The target is a 4,5-dioxygenase from Betaproteobacteria.

Target sequence: MPLIYHAHVYFLPEQISTAETLHGVLSKTLPASCWMGDLIHREVGPHTQPMFEINFDENLLIEVRALLEAQRGGLSVLIHPELTDDVEAHTDSASWLGEELALKIYTLSRGE

Starting nanobody, numbered sequentially along the chain: QVQLQESGGGLVQAGGSLRLSCAASGRSISLYAMGWYRQAPGKEREFVATITRSGLPRYADSVKGRFTISRDNAKNTVYLQMNSLKPEDTAVYYCAASTLGSASGRRPADAVDYWGQGTQVTVSS

Predicted starting complex, target first:
Amino acid sequence: MPLIYHAHVYFLPEQISTAETLHGVLSKTLPASCWMGDLIHREVGPHTQPMFEINFDENLLIEVRALLEAQRGGLSVLIHPELTDDVEAHTDSASWLGEELALKIYTLSRGE
Amino acid sequence: QVQLQESGGGLVQAGGSLRLSCAASGRSISLYAMGWYRQAPGKEREFVATITRSGLPRYADSVKGRFTISRDNAKNTVYLQMNSLKPEDTAVYYCAASTLGSASGRRPADAVDYWGQGTQVTVSS
Repeated sequence: MPLIYHAHVYFLPEQISTAETLHGVLSKTLPASCWMGDLIHREVGPHTQPMFEINFDENLLIEVRALLEAQRGGLSVLIHPELTDDVEAHTDSASWLGEELALKIYTLSRGE
Repeated sequence: QVQLQESGGGLVQAGGSLRLSCAASGRSISLYAMGWYRQAPGKEREFVATITRSGLPRYADSVKGRFTISRDNAKNTVYLQMNSLKPEDTAVYYCAASTLGSASGRRPADAVDYWGQGTQVTVSS
């Protein structure tokens, strides 16, 4: 089974138009096997800003990272694998494009 | 907006098994992380199991090894297989959906956007 990666593209309320534009561009430019969620306009889980999520296979990591770097503008992006140890996934195994944001690590578990 | 309807609850002897189903309508569950929570009388609703949209399951310590969550996106249904049931498993069980596809949260308020109506599970000694 290939490892699944997540990207979270964050935005502030005043950046909604920027986020909507990027979301639209990505819907046309991301590889077809990627999944992209709708904008979430509240803090959920460990995330401290509104964001939208992309799920993709590890073999697309280089391509998806490059697309996000080229198109994100000033928006921060968190990229991490989906791991049973969710603390590790969001800390040691995570990488950021742009400004690194605080995460609510206490909402996460290290697995079962 | 997704609507969630649980079924499969009932009365069972300790040591027995039940399989809960959660039928979704209105939207595809492929958009969501899904979960099961439960609430005993006089207690807060507590985490039982979650499964990410990609299929990674997580369990509360009290049910690990006994319960199995699964999802069938083609049937728009989530399941909770409950084995080796104990009287302390008695509760109303709720299906839940989160718009955060990676949600695995232990706290309902942090991640759950939609709740089902609940199904009663009663385990007699």

Every structure and outcome here was computed by a prediction model, and no binding was measured.

### Step 1: Leu100His/Ser102Arg

Leu100His/Ser102Arg, both in CDR3, sharply decreased predicted affinity relative to the starting nanobody. Leu100 had rested against the target's Val44, His47 and Met51, while Ser102 met target His6 and hydrogen-bonded to target Glu53. The variant could not be placed reliably, so lost hydrophobic packing and crowding by arginine are only possible explanations. The start remained the parent sequence.

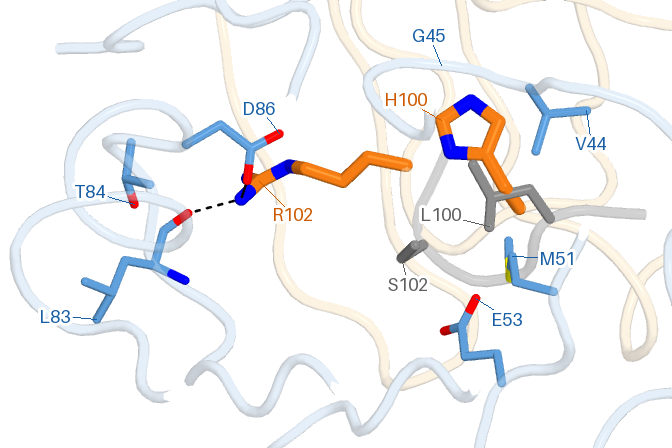
Leu100His/Ser102Arg near target Val44, Met51 and Glu53, with old side chains gray, new ones orange and target residues blue. Throughout, dashed lines are the polar contacts of just the one model drawn; a bond that most other predictions lack is treated as absent in the text.

### Step 2: Arg53Phe/Arg106Leu

Predicted binding was reduced by Arg53Phe/Arg106Leu. In CDR2, Arg53 had lain against target Trp35 and hydrogen-bonded to target Asn55. Phenylalanine touched both, but its ring could not supply that bond. In CDR3, Leu106 gave up only a marginal contact with target Thr107.

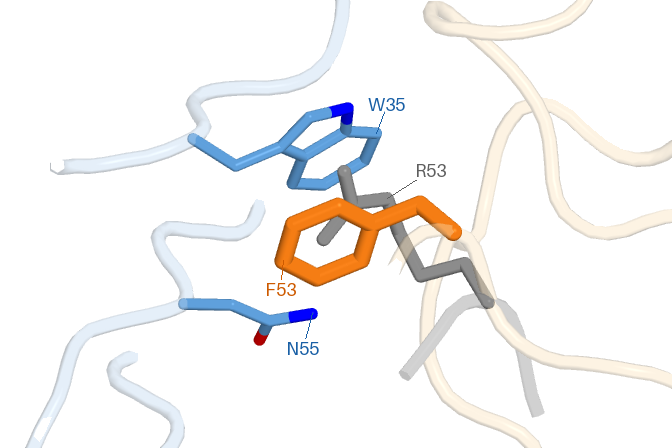
Arg53Phe beside target Trp35 and Asn55.

### Step 3: Thr52Ser/Arg106Ile

With Thr52Ser/Arg106Ile, predicted affinity increased, and this variant became the parent sequence. Ser52 in CDR2 retained the hydrogen bond to target Glu82 without threonine's packing, while position 106 traded a faint contact with target Thr107 for one with Val44. These small shifts do not clearly explain the gain, and neither mutation was tested alone.

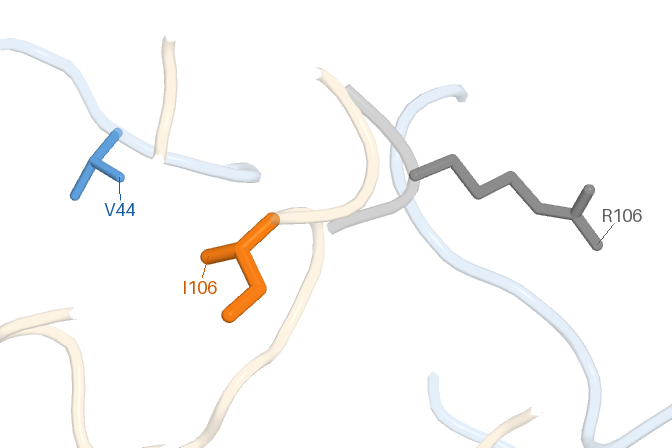
Arg106Ile near target Val44, with the old binder laid onto the new pose.

### Step 4: Ser104Ile/Gly105Ala

The CDR3 pair Ser104Ile/Gly105Ala reduced predicted binding. Ser104 had hydrogen-bonded to target Asp86, whereas isoleucine, lacking a hydroxyl, found no stable partner. Position 105 only grazed the target before and after, making the lost bond the more visible cost.

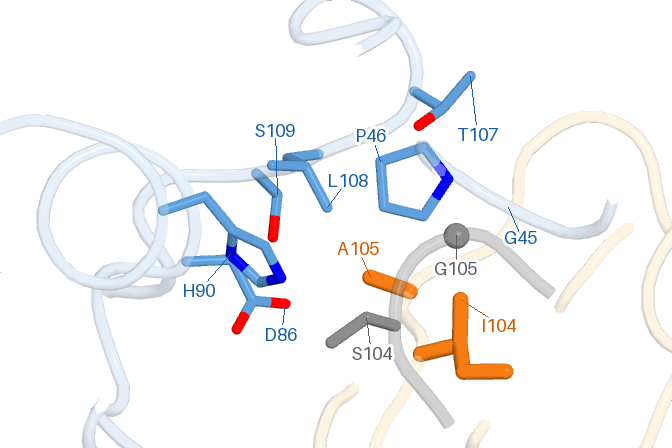
Ser104Ile/Gly105Ala among target Gly45, Asp86, Thr107 and Leu108.

### Step 5: Arg58Lys/Ser104Gln

Arg58Lys/Ser104Gln lowered predicted affinity. Lys58 in CDR2 preserved both the salt bridge to target Asp86 and the hydrogen bond to the backbone of target Leu83. The longer Gln104, however, lost serine's bond to Asp86, suggesting that polarity alone is insufficient there. Gains elsewhere, including a bond from Ser102 to target Glu53, apparently did not compensate.

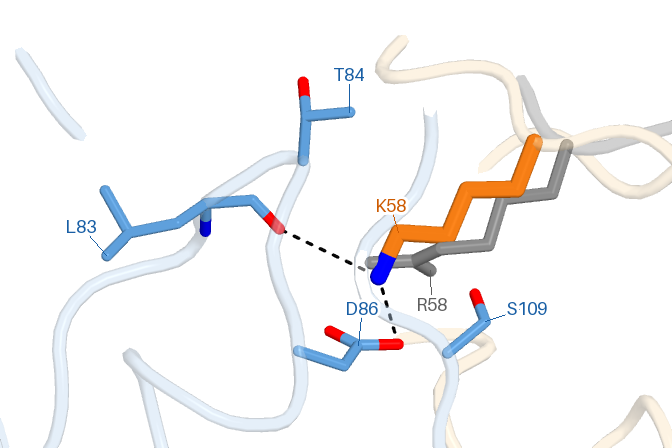
Arg58Lys beside target Leu83, Thr84 and Asp86.

### Step 6: Leu56Tyr/Gly105Arg

After Leu56Tyr/Gly105Arg, predicted binding was greatly reduced. Leu56 in CDR2 had leaned on target Glu82, and Gly105 had skimmed target Gly45, Thr107 and Leu108. Both replacements added bulk that may not fit, but no dependable pose emerged to check this.

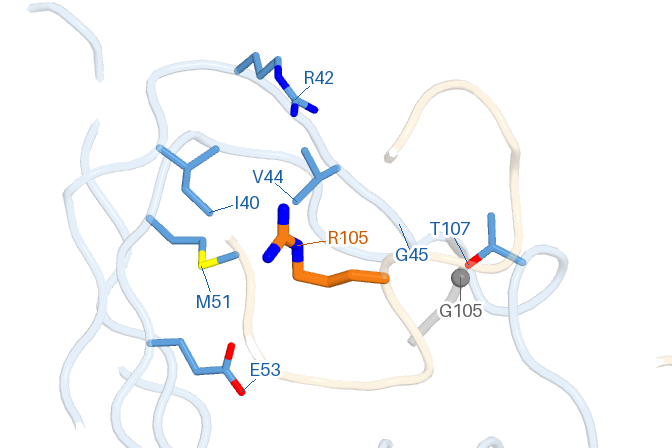
Gly105Arg with target Val44, Gly45 and Thr107.

### Step 7: Arg53Phe/Gly101Arg

Predicted affinity decreased with Arg53Phe/Gly101Arg. Phe53 sat against target Ile4 and Asn55, giving up arginine's contact with target Trp35 and its bond to Asn55. Arg101 in CDR3 took over both interactions and kept the backbone bond to target Glu53, so the contacts alone do not explain the decline.

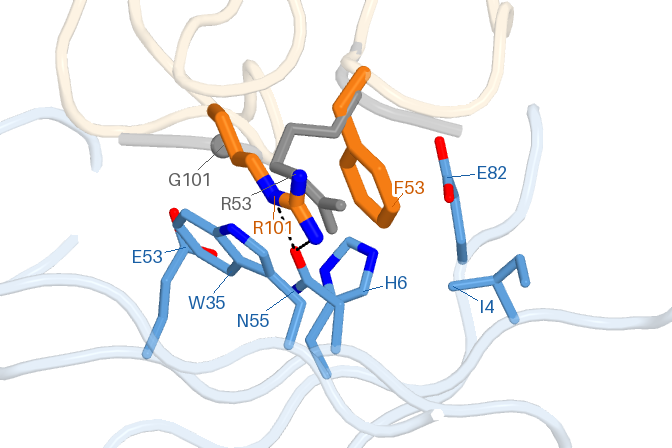
Arg53Phe/Gly101Arg among target Ile4, Trp35, Glu53 and Asn55.

### Step 8: Arg58Ser/Ser102Asn

Arg58Ser/Ser102Asn reduced predicted binding. Short, neutral Ser58 lost the salt bridge to target Asp86 and the bond to target Leu83. Asn102 gained a hydrogen bond to target His6 but lost the backbone bond to target Glu53. Either mutation could have contributed.

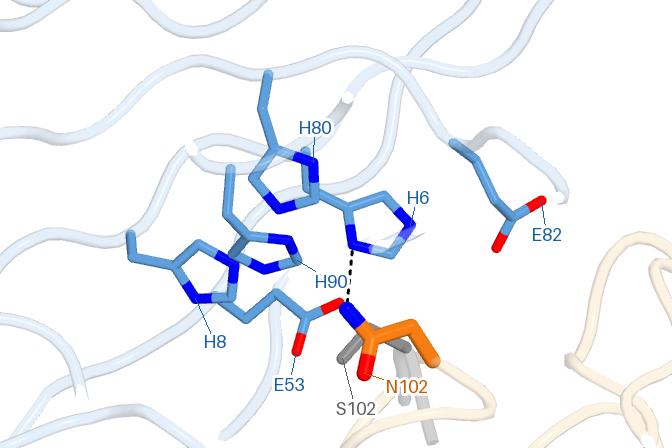
Ser102Asn near target His6, His8 and Glu53.

### Step 9: Leu31Asp/Thr99Val

Predicted binding was improved by Leu31Asp/Thr99Val, and both mutations joined the parent sequence. In CDR1, Asp31 turned a glancing contact with target Trp35 into a hydrogen bond, for which the indole NH is a natural donor. In CDR3, Val99 replaced a hydroxyl with a methyl and settled against target Ile40. Both look like better chemical matches, though their contributions cannot be separated.

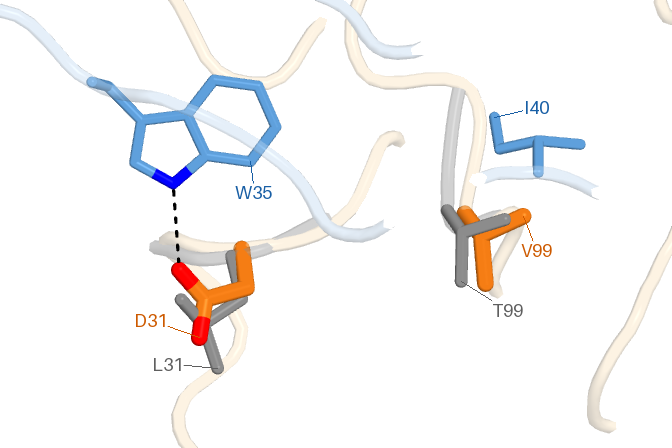
Leu31Asp/Thr99Val beside target Trp35 and Ile40.

### Step 10: Leu100Asp/Arg107Gly

Leu100Asp/Arg107Gly caused a large decrease in predicted affinity. Asp100 still touched target Val44, but lost target His47 and brought a negative charge close to target Glu53. The backbone bond from Ser102 to that glutamate also disappeared. Since Arg107 in CDR3 had only brushed target Ser109, repulsion and poorer packing at position 100 seem the likelier causes.

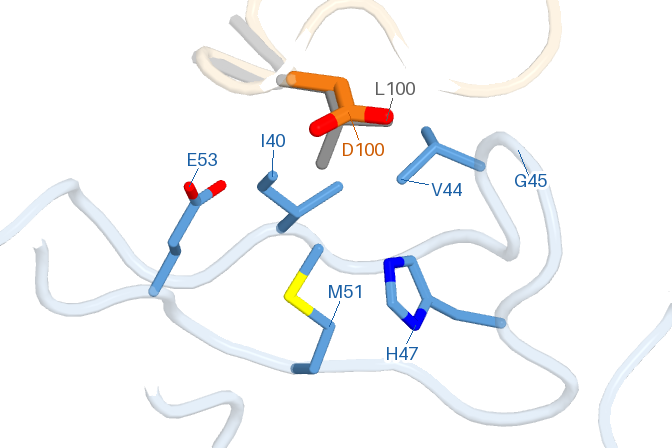
Leu100Asp among target Val44, His47, Met51 and Glu53.

### Step 11: Arg53Ile/Asp113Gln

With Arg53Ile/Asp113Gln, predicted binding was reduced. Ile53 contacted target Trp35 and Asn55 without hydrogen bonding, and neutral Gln113 lost the CDR3 salt bridge to target Arg42. Elsewhere, Asp31 lost its bond to Trp35 and Leu100 its contact with target His47, so the cost may have spread beyond the mutated sites.

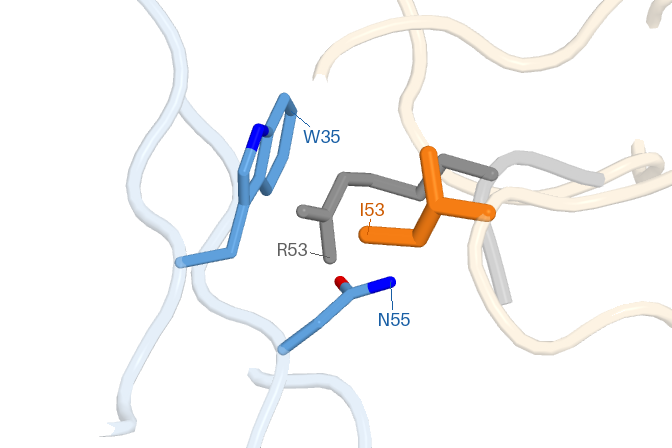
Arg53Ile beside target Trp35 and Asn55.

### Step 12: Ser54Tyr/Gly105Arg

Ser54Tyr/Gly105Arg decreased predicted affinity steeply. In CDR2, Tyr54 stayed against target Ile4 and reached target Asn55, but lacked serine's bond to target Glu82, perhaps because its hydroxyl sits much farther from the backbone. Arg105 made only a fleeting contact with target Thr107, and Ser102 lost its backbone bond to target Glu53.

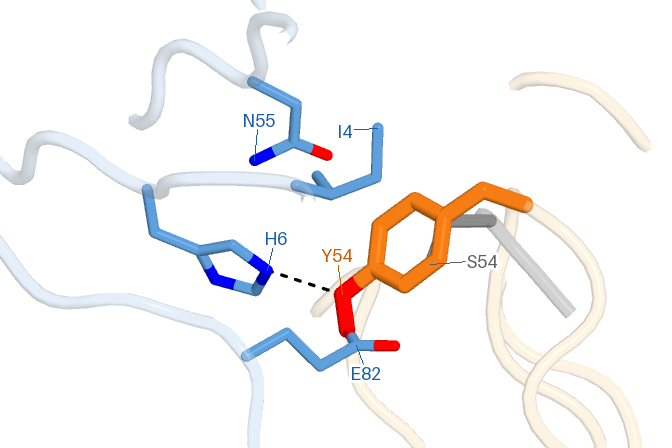
Ser54Tyr near target Ile4, Asn55 and Glu82.

### Step 13: Arg53Phe/Gly101Arg

Arg53Phe/Gly101Arg, now on the parent sequence carrying Asp31 and Val99, again reduced predicted binding. Phe53 and Arg101 met target Ile4, Trp35 and Asn55 as in step 7, but position 101 lost its backbone bond to target Glu53. Ser52 and Leu56 also lost their contacts with target Glu82, and Arg58 its bond to target Leu83, suggesting that CDR2 had shifted.

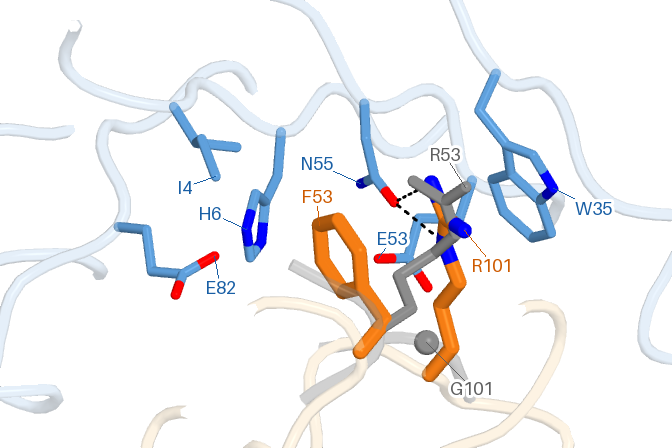
Arg53Phe/Gly101Arg with target Trp35, Glu53, Asn55 and Glu82.

### Step 14: Ser104Gly/Asp113Arg

For Ser104Gly/Asp113Arg, predicted affinity fell. Glycine lost the hydrogen bond to target Asp86, and reversing the charge at 113 removed the salt bridge to target Arg42. Neither new residue held a steady contact, and additions such as Val99 meeting target Val44 apparently could not make up the difference.

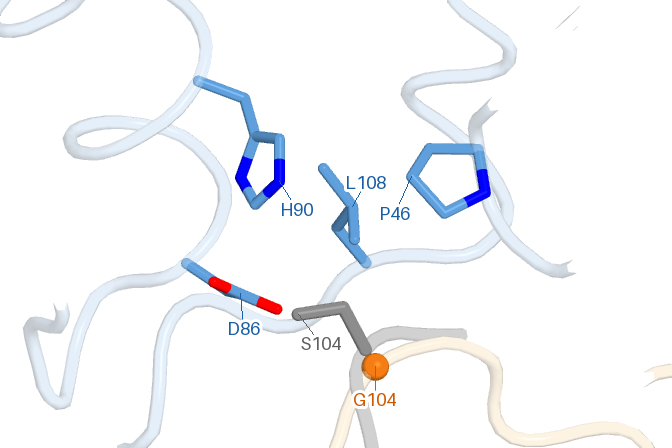
Ser104Gly near target Pro46, Asp86 and His90.

### Step 15: Arg53Phe/Ser54His

Arg53Phe/Ser54His strongly reduced predicted binding. The original neighbors had hydrogen-bonded to target Asn55 and Glu82, respectively. Adjacent rings may be hard to accommodate here, although the modelled pose was too uncertain to show what they did.

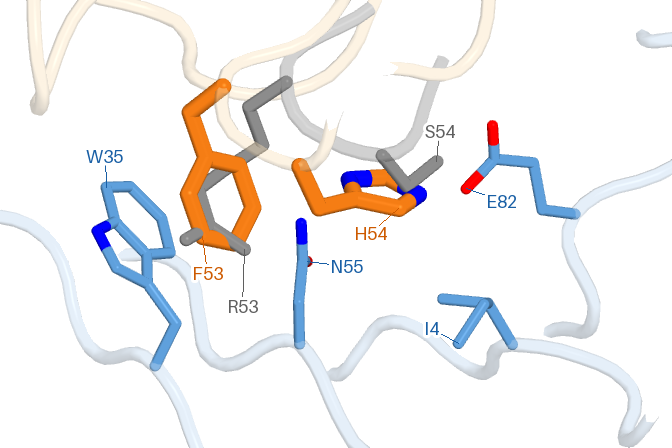
Arg53Phe/Ser54His among target Ile4, Trp35, Asn55 and Glu82.

### Step 16: Arg58Ile/Asp113Asn

With Arg58Ile/Asp113Asn, predicted affinity dropped far below that of the parent sequence. The neutral replacements left only faint contacts where there had been salt bridges to target Asp86 and Arg42. The bond to target Leu83 and the contact between Leu100 and target His47 also went. Asparagine is close to aspartate in size, which suggests that charge matters at 113.

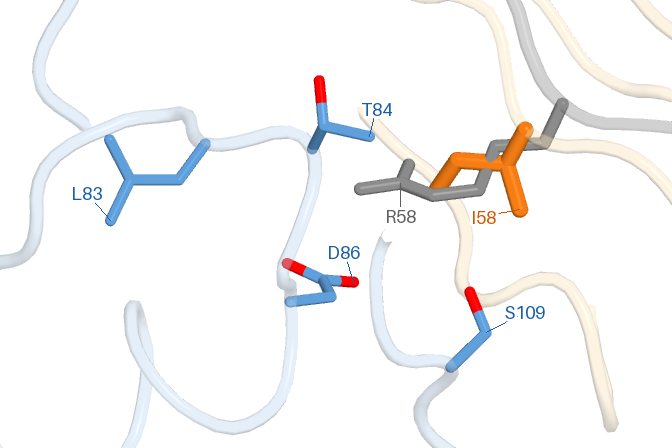
Arg58Ile beside target Leu83, Asp86 and Ser109.

### Step 17: Asp31Tyr/Ser52Tyr

Asp31Tyr/Ser52Tyr left predicted binding much reduced. Tyr31 lost the hydrogen bond to target Trp35. Tyr52 lay against target Glu82 but bonded to target Asp86 instead, and Arg58 stopped packing against that aspartate. The larger rings probably disrupted a polar network suited to short side chains.

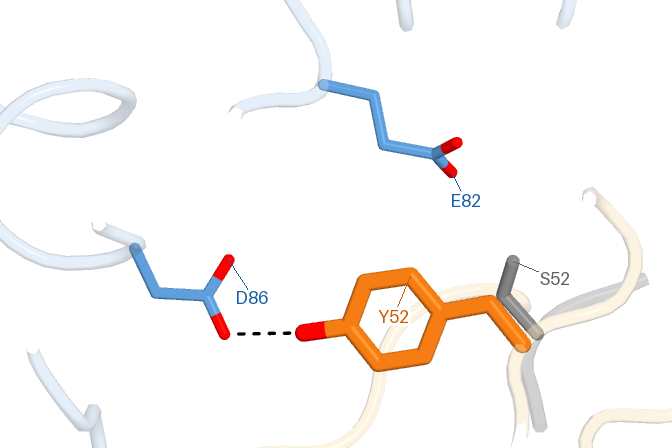
Ser52Tyr beside target Glu82 and Asp86.

### What the predictions favor

The best design was the step 9 variant, Leu31Asp/Thr52Ser/Thr99Val/Arg106Ile, with a confidently modelled interface and greatly improved predicted binding over the start.

Final sequence: QVQLQESGGGLVQAGGSLRLSCAASGRSISDYAMGWYRQAPGKEREFVATISRSGLPRYADSVKGRFTISRDNAKNTVYLQMNSLKPEDTAVYYCAASVLGSASGIRPADAVDYWGQGTQVTVSS

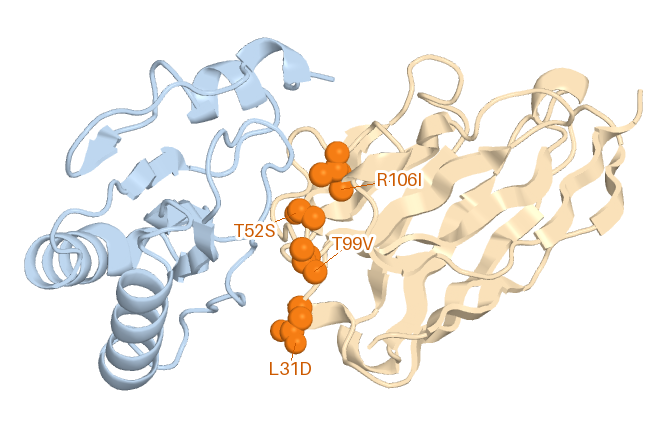
The final complex, with the target pale blue, the binder pale orange and side chains that differ from the start as orange spheres.

The predictions favor complementary charges: binder Arg58 against target Asp86, and binder Asp113 against target Arg42. Framework Lys64 also paired with target Glu112, but was never varied. Hydrophobic side chains suit positions 99 and 100, with valine on target Ile40 and leucine on target Val44 and His47, while Leu56 rests on target Glu82.

Short polar residues are favored for most hydrogen bonds: Asp31 to target Trp35, Ser52 and Ser54 to target Glu82, and Ser104 to target Asp86. Arg53 combines packing on Trp35 with a bond to target Asn55, and small Gly101 and Ser102 present their backbones to target Glu53.

The predictions argue against removing the salt bridges at 58 and 113, placing negative charge at 100, making 53 hydrophobic, or putting bulky side chains at the serine and glycine positions tested. Because every step changed two residues, these preferences remain inferences about the individual positions.